Substitutions in a minibinder against a bacterial mRNA interferase

The target is a bacterial mRNA interferase, a kind of enzyme that cleaves messenger RNA.

Target sequence: MLRGQIWLYRADPTVGDEIGKTRPCVIVSNDEIGVLRLKVVVPITGWSDVFAKIPWMVRIEPTSENGLSKLSVADGFQVRSVSEQRLIKQVGTVSEETIQELGLALAVVLNI

Starting minibinder, 90 residues: GEEILSKEEAKELLKSMGFSEESQRMLKREADLLNEVGLSPEEQAEVMVASGQVSEKYKEEIVKVFKVFMKEYKELKKFLKEVKGEDFNQ

Backbone model:
């Protein structure tokens, strides 16, 4: 489990739904930090045009390397710490450019 | 014109949808940022549904909540401009 990898993870339920679902996420935490067996992840969902001007929404086009099947978004506002036990399997890896964009999105969310 | 809920009515509506107090505070912070971006309450509701934060069945209810948050946001900005003469909370 390394920074930049896309993994399926067990997500908490959406407000209004009682059952959580398996969803893709990108690992953004530093690989040298892992004493607590936690990863910091950014959830991924399907793209919507309403996201286009939101600065913490990172567009991800599907590629063979990232393993996504459709145009997607990584939602920096939903950044969270998860147990490694919730990470089920690797789907792929995002480009270095996408990792840089995620860093900028998180900087907006964290006001740094 | 559409009717706008009171702050207390909006909190009760969020509770009935399953928002904890912490989740309500996080939703308000996100709404404030989306107001800075310039999204309408309806667009903000679309963001919540499309990003998987709120079930589509609650889309109309969450619009009512975002109208309350937008009113509070605008009132705070107006107050800060009158007191400070510029944007205070940058």
């Amino acid at each position: 489990m390394l920074r930049g990898q896309i993994w399926l993870y067990r997500a908490d339920p959406t407000v209004g739904d009682e059952i959580g679902k398996t969803r893709p996420c990108v690992i953004v935490s530093n690989d040298e930090i892992g004493v607590l067996r936690l990863k910091v992840v950014v959830p991924i969902t399907g793209w919507s045009d309403v996201f286009a001007k939101i600065p913490w929404m990172v567009r991800i086009e599907p590629t063979s390397e990232n393993g996504l099947s459709k145009l997607s978004v990584a939602d920096g506002f939903q950044v969270r710490s998860v147990s490694e036990q919730r990470l089920i399997k690797q789907v792929g890896t995002v480009s270095e450019e996408t990792i840089q964009e995620l860093g900028l999105a998180l900087a907006v969310v964290l006001n740094i | 014109g559409e009717e706008i809920l009171s702050k207390e009515e909006a909190k009760e509506l969020l509770k009935s949808m399953g928002f904890s107090e912490e989740s309500q505070r996080m939703l308000k912070r996100e709404a404030d940022l989306l107001n800075e971006v310039g999204l309408s309450p309806e667009e903000q509701a679309e963001v919540m549904v499309a990003s998987g934060q709120v079930s589509e069945k609650y889309k109309e209810e969450i619009v009512k909540v975002f109208k309350v948050f937008m009113k509070e946001y605008k009132e705070l900005k107006k107050f800060l401009k009158e007191v400070k003469g510029e944007d205070f909370n940058q």

The site on the target combined a largely hydrophobic patch (Val50, Phe51, Ile54, Trp56 and Phe77) with a loop running from Thr14 to Gly16. The starting binder laid its second and third helices against the patch, and the segment after them hydrogen-bonded to the loop. All structures and outcomes here were computed, and no affinity was measured. Each step made one substitution in the current lead, the best design up to that point, and was judged against it.

Step 1. Per the model, changing binder Ala50 to Val probably lowered affinity. This third-helix residue lay against target Phe51. Valine kept that contact and added a backbone hydrogen bond to target Thr45, but binder Val47 lost touch with target Ile54. A side chain branched so near the backbone may have sat awkwardly in the helix. Alanine stayed.

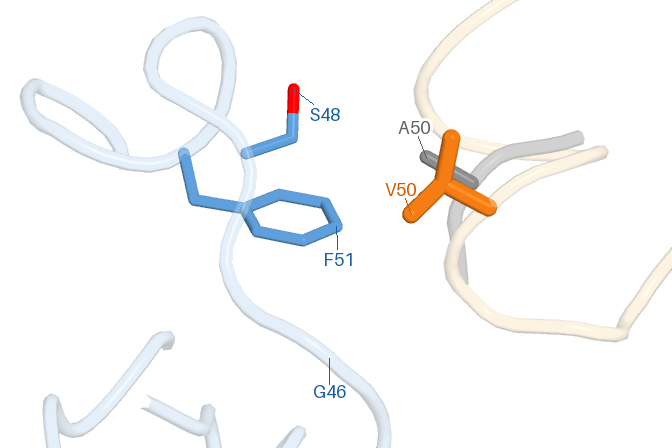
Ala50 to Val beside target Gly46, Ser48 and Phe51, with the old side chain gray, the new one orange and the target's residues blue. Throughout, dashed lines are the polar contacts of just the one model drawn; only those that persist from model to model count as bonds in the text.

Step 2. Following the substitution of Glu30 to Met in the binder's second helix, predicted binding was essentially unaltered. Glutamate rested on target Phe77, and methionine reached Trp56 as well. Binder Tyr58 gained target Val15, while binder Leu33 lost Phe77, so the changes may have cancelled out. The current lead stood.

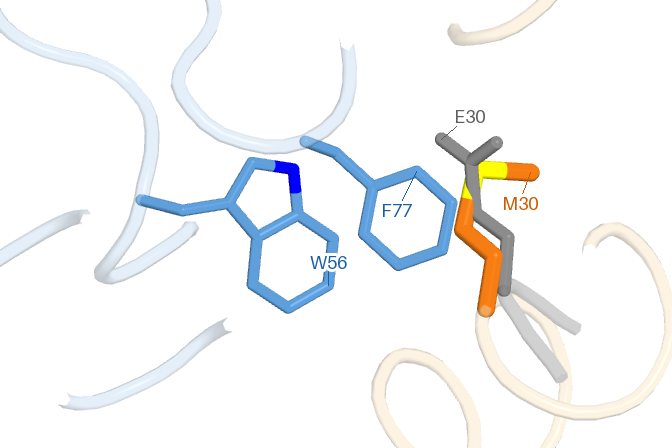
Glu30 to Met, with target Trp56 and Phe77.

Step 3. With binder Gly38 changed to Glu, computed binding moved downward. The glycine, in the loop between the second and third helices, had no consistent target contact, and glutamate only grazed target Lys53. Glycine's backbone freedom may have mattered more to this turn than a nearby opposite charge. Glycine was retained.

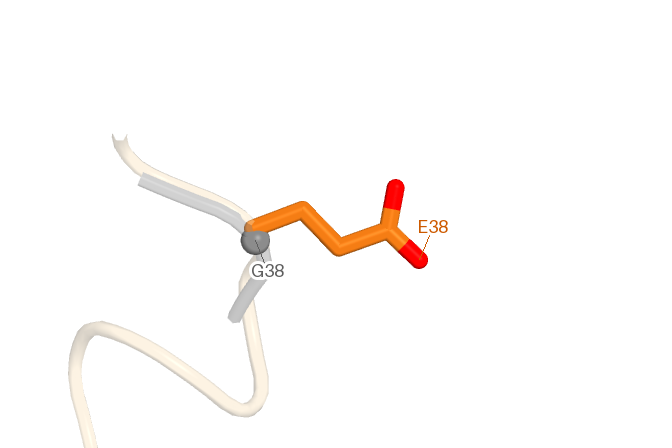
Gly38 to Glu, with no target residue near enough to be drawn.

Step 4. The model estimated that changing binder Met17 to Phe diminished binding. From the first helix, methionine brushed target Val15 and Gly16, whereas the phenylalanine variant could not be placed reliably. A rigid ring may have fitted less well than a flexible chain, though that remained a guess. Methionine stayed.

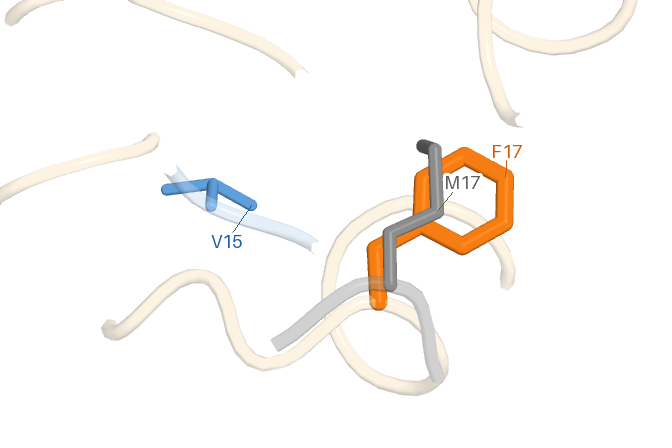
Met17 to Phe, with target Val15.

Step 5. As for binder Ala50 to Gly, the variant was predicted to bind far more loosely, and its position on the target was uncertain. Glycine removed the methyl group that had met target Phe51, and it also tends to destabilize helices. Either effect could have contributed. The substitution was dropped.

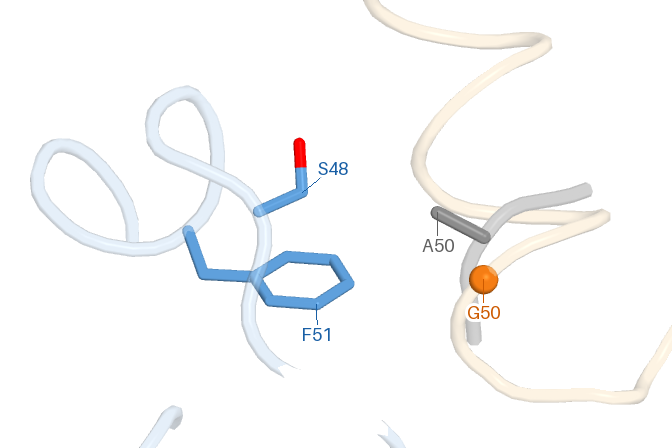
Ala50 to Gly, with target Ser48 and Phe51.

Step 6. According to the model, changing binder Tyr58 to Arg probably weakened affinity. The tyrosine, in the loop after the third helix, covered target Gly16, and the arginine variant yielded no dependable complex. A flat ring plausibly suited the exposed backbone of a glycine better than a mobile, charged chain. Tyrosine was kept.

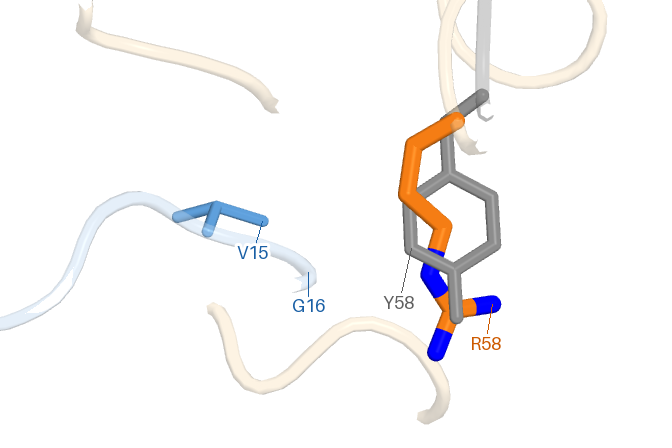
Tyr58 to Arg, with target Val15 and Gly16.

Step 7. Following the change of binder Ala50 to Glu, predicted binding was enhanced. Glutamate preserved the contact with target Phe51 and extended to target Ser48. Its slender stem could presumably lie along the ring while its polar end approached the serine, a reach that alanine, valine and glycine lacked. This variant became the current lead.

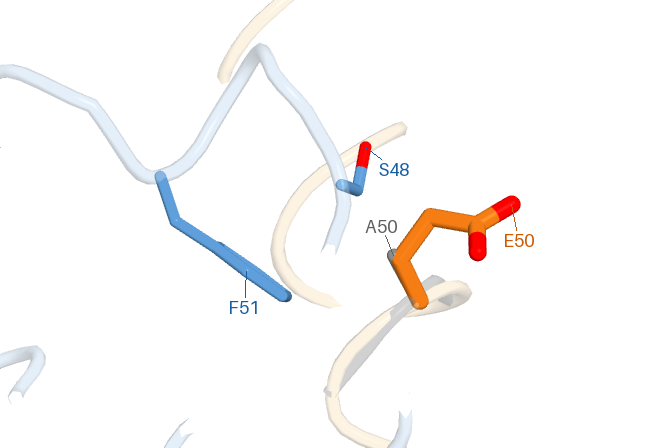
Ala50 to Glu, with target Ser48 and Phe51.

Step 8. When binder Leu33 was changed to Ala, computed binding shifted upward. Both residues touched target Trp56 and Phe77 from the second helix, so the contacts alone did not explain the gain. The smaller, helix-favoring alanine may have let the helix settle more comfortably against the two rings. Ala33 joined Glu50 in the current lead.

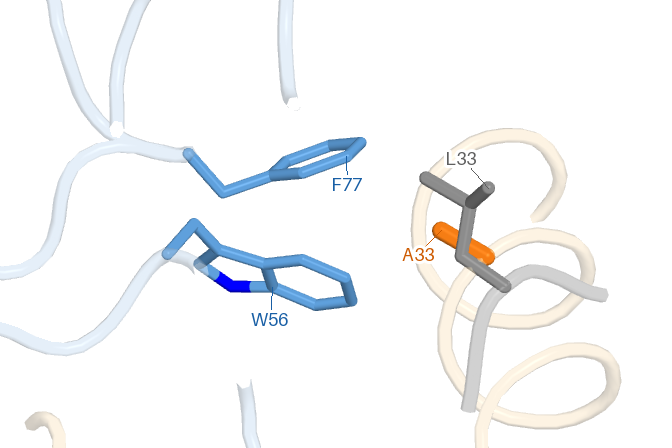
Leu33 to Ala, with target Trp56 and Phe77.

Step 9. By the model's estimate, changing binder Met26 to Ser left binding about the same. Neither residue at this second-helix position made lasting contact with the target. Elsewhere, target Gln78 traded its hydrogen bond with the binder's Ser51 backbone for bonds with binder Glu30 and Gln53, and binder Glu50 gained a backbone bond to target Thr45. The reshuffling brought no evident benefit, and methionine stayed.

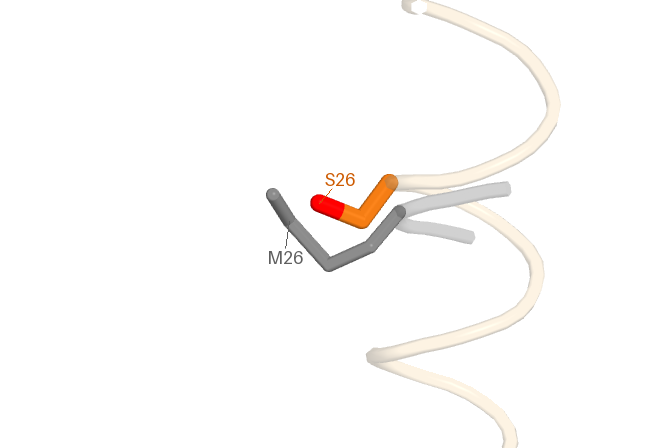
Met26 to Ser, with no target residue close enough to appear.

Step 10. Turning binder Leu34 to Phe gave a design predicted to bind much more loosely. From the second helix, leucine bridged target Ile54 and Trp56, but phenylalanine met only Trp56. Shape apparently counted for more than added hydrophobic surface, since the flat ring failed to engage both. Leucine was retained.

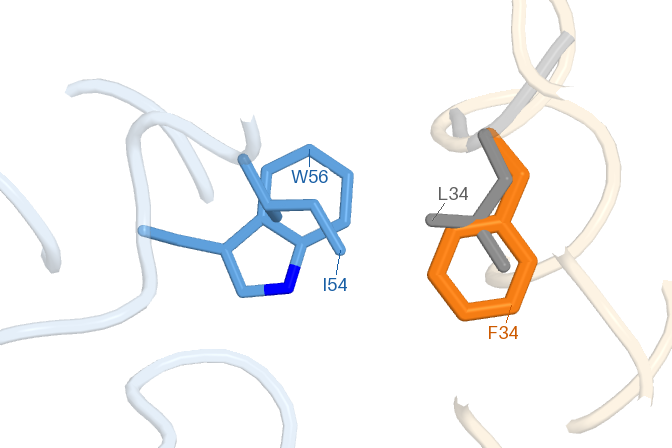
Leu34 to Phe, with target Ile54 and Trp56.

Step 11. Per the model, changing binder Glu50 to His probably cut affinity sharply. Histidine still touched target Ser48 and Phe51 and added a backbone hydrogen bond to Thr45, while target Gln78 switched partners as in step 9. These contacts did not account for so large a drop. Glutamate's charge or flexibility may have been important, and it stayed.

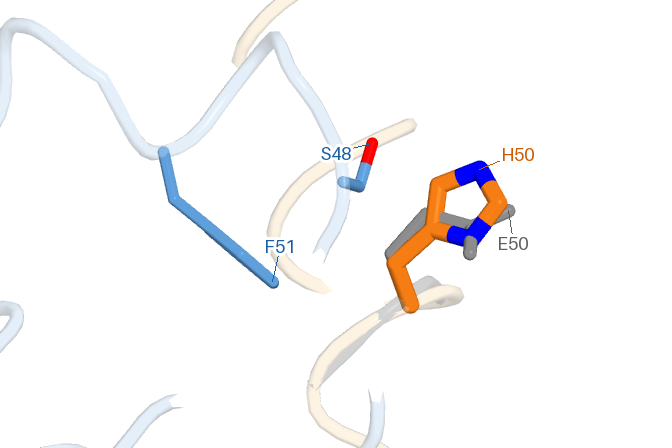
Glu50 to His, with target Ser48 and Phe51.

Step 12. After binder Leu34 was changed to Trp, predicted binding was greatly reduced. Leucine's fit against target Ile54 and Trp56 gave way to a complex that could not be modelled with confidence. Together with the phenylalanine result, this suggested that the space was unsuited to aromatic rings. The current lead was unchanged.

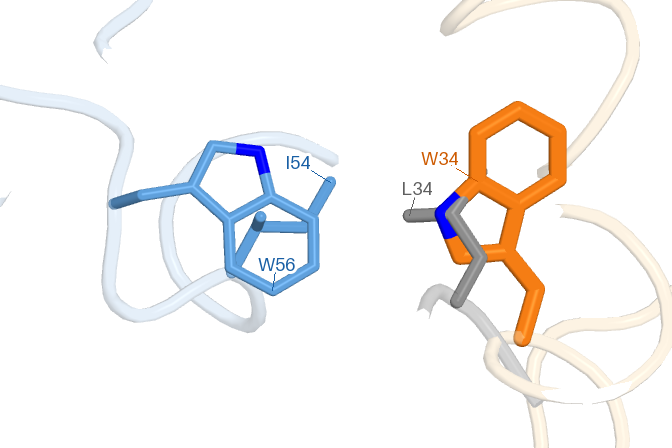
Leu34 to Trp, with target Ile54 and Trp56.

Step 13. For binder Glu50 to Trp, the computed direction of binding was steeply downward. No trustworthy arrangement emerged to replace glutamate's contacts with target Ser48 and Phe51. As with histidine, a rigid ring seemed a poor substitute for a slim, acidic chain here. Glutamate was kept.

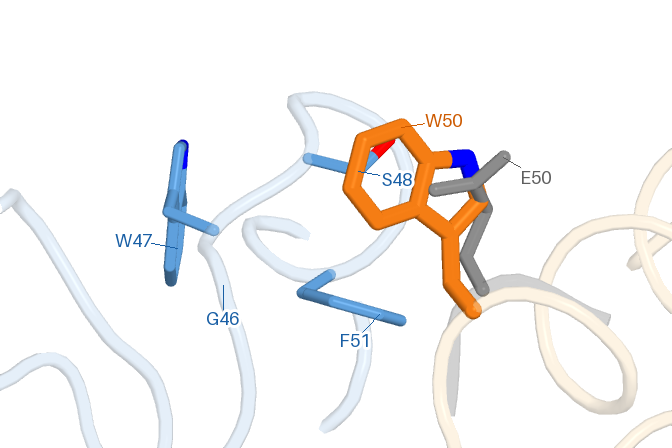
Glu50 to Trp, with target Gly46, Trp47, Ser48 and Phe51.

Step 14. The model estimated that changing binder Glu30 to Asp greatly diminished binding, and it left the binder's placement in doubt. In the current lead, glutamate leaned on target Phe77 with its negative charge near that of target Asp75. Aspartate kept the charge but had one methylene fewer to offer the ring, and it is less suited to helices. It was not adopted.

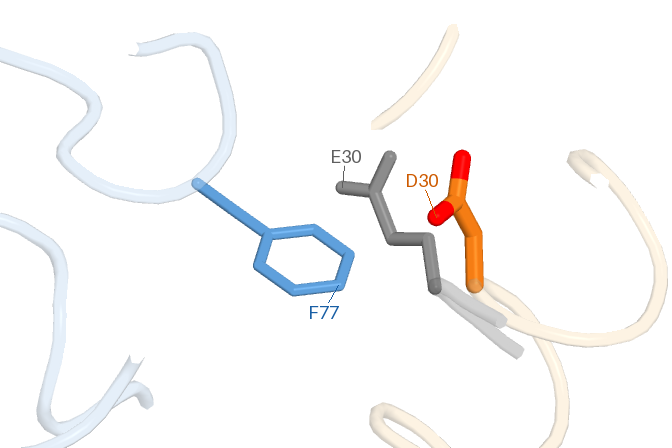
Glu30 to Asp, with target Phe77.

Step 15. With binder Glu30 changed to Pro, the design was expected to bind far more loosely. Proline removed the like charge near target Asp75 and still touched Phe77, and binder Glu50 gained a backbone hydrogen bond to target Thr45. However, proline lacks the backbone NH that a helix needs, and strain in the second helix probably outweighed any benefit. Glutamate remained.

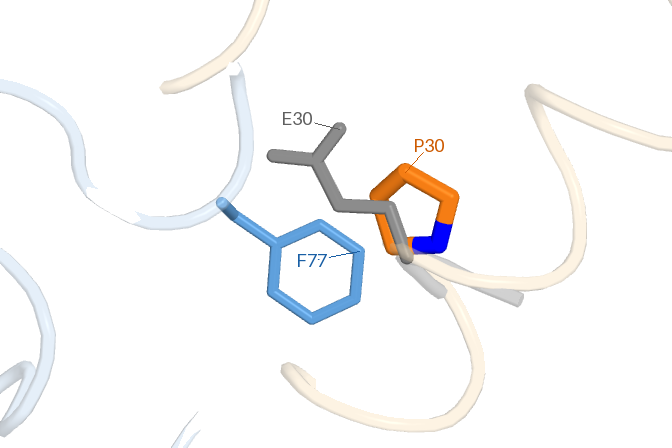
Glu30 to Pro, with target Phe77.

Step 16. According to the model, changing binder Arg29 to Lys probably did little to affinity. Both long, positive side chains merely skimmed target Phe77 from the second helix, consistent with a conservative exchange at the rim of the interface. Arginine was left in place.

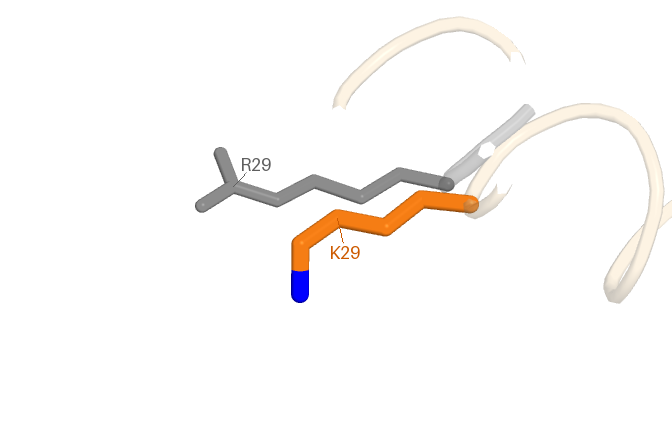
Arg29 to Lys, with no target residue within drawing range.

Step 17. Following the substitution of binder Gly38 to Asn, modelled binding was much reduced. Where glycine had made no regular contact, asparagine formed a hydrogen bond between its backbone and that of target Gly67, outside the original site. The binder had shifted, and its Val37 lost target Trp56. As in step 3, the turn seemed to prefer having no side chain here. Glycine stayed.

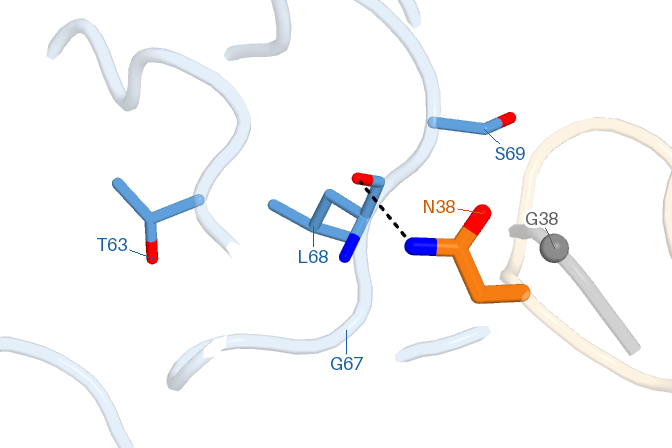
Gly38 to Asn, with the old binder laid onto the new pose and target Thr63, Gly67, Leu68 and Ser69 drawn.

Step 18. Changing binder Leu39 to Ala sent predicted binding sharply downward. This loop leucine lay against target Lys53 and Ile54, whereas alanine only just reached Lys53. Binder Val37, Val47 and Ser51 also lost their packing against target Trp56, Ile54 and Phe51, respectively. New hydrogen bonds to target Ser48, Thr45 and Gln78 did not compensate, suggesting that leucine supported the whole hydrophobic cluster. It was retained.

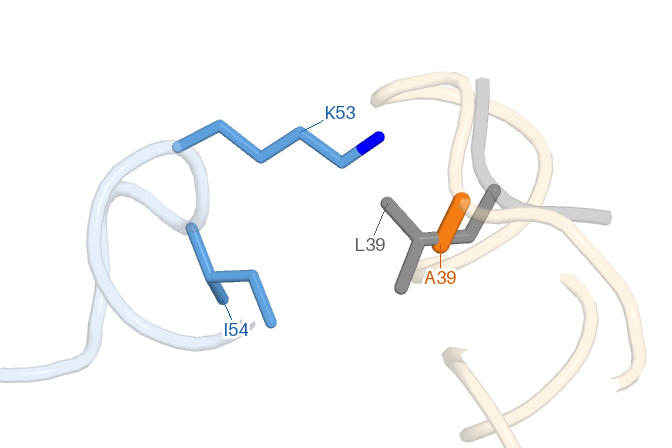
Leu39 to Ala, with target Lys53 and Ile54.

Step 19. The model estimated that changing binder Glu30 to Gln boosted binding. Glutamine kept the contact with target Phe77 without placing a negative charge near Asp75. Relief of repulsion was a likely reason, but neutrality alone had not sufficed: proline fared far worse, and methionine only matched glutamate in an earlier lead. Keeping glutamate's shape and polarity probably mattered too. This variant became the current lead.

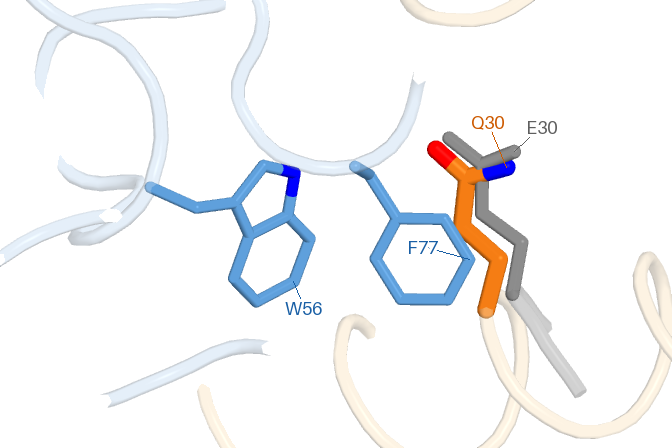
Glu30 to Gln, with target Trp56 and Phe77.

The best design overall carried Glu30 to Gln, Leu33 to Ala and Ala50 to Glu. It was predicted to bind far better than the starting design, with a confidently modelled interface.

Final sequence: GEEILSKEEAKELLKSMGFSEESQRMLKRQADALNEVGLSPEEQAEVMVESGQVSEKYKEEIVKVFKVFMKEYKELKKFLKEVKGEDFNQ

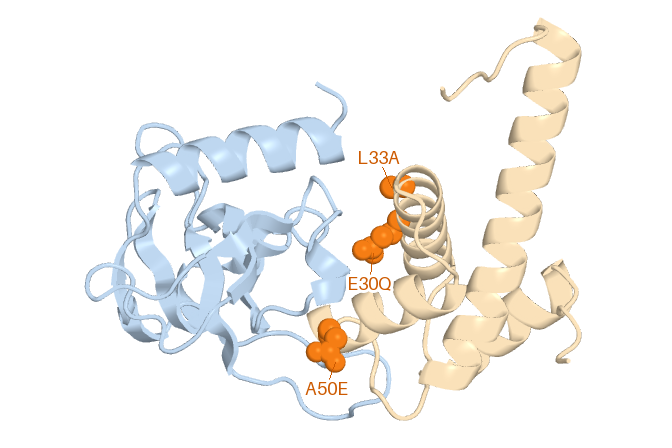
The whole final complex, with the target pale blue, the binder pale orange and the side chains that differ from the start as orange spheres.

For this target, the predictions favored closely fitted aliphatic side chains over the hydrophobic patch. Binder Leu34 spanned target Ile54 and Trp56, and binder Leu39 also covered Ile54, with binder Val37 and Val47 completing the cluster. Binder position 33 did better with a small alanine against target Trp56. Beside the target's phenylalanines, the preference was for long, flexible, polar side chains: neutral glutamine at binder position 30, by target Phe77 and Asp75, and glutamate at binder position 50, by target Phe51 and Ser48.

The target's Thr14 to Gly16 loop was held by hydrogen bonds involving the backbone, from binder Gly52, Gln53, Ser55 and Lys57, none of which was varied. Near that loop, the predictions preferred binder Tyr58 to arginine and Met17 to phenylalanine. They argued against rings at binder positions 34 and 50, valine or glycine at 50, aspartate or proline at 30, trimming Leu39 and replacing Gly38. Extra hydrogen bonds often appeared in designs that fared no better, so preserving the packing was the more dependable guide to predicted binding.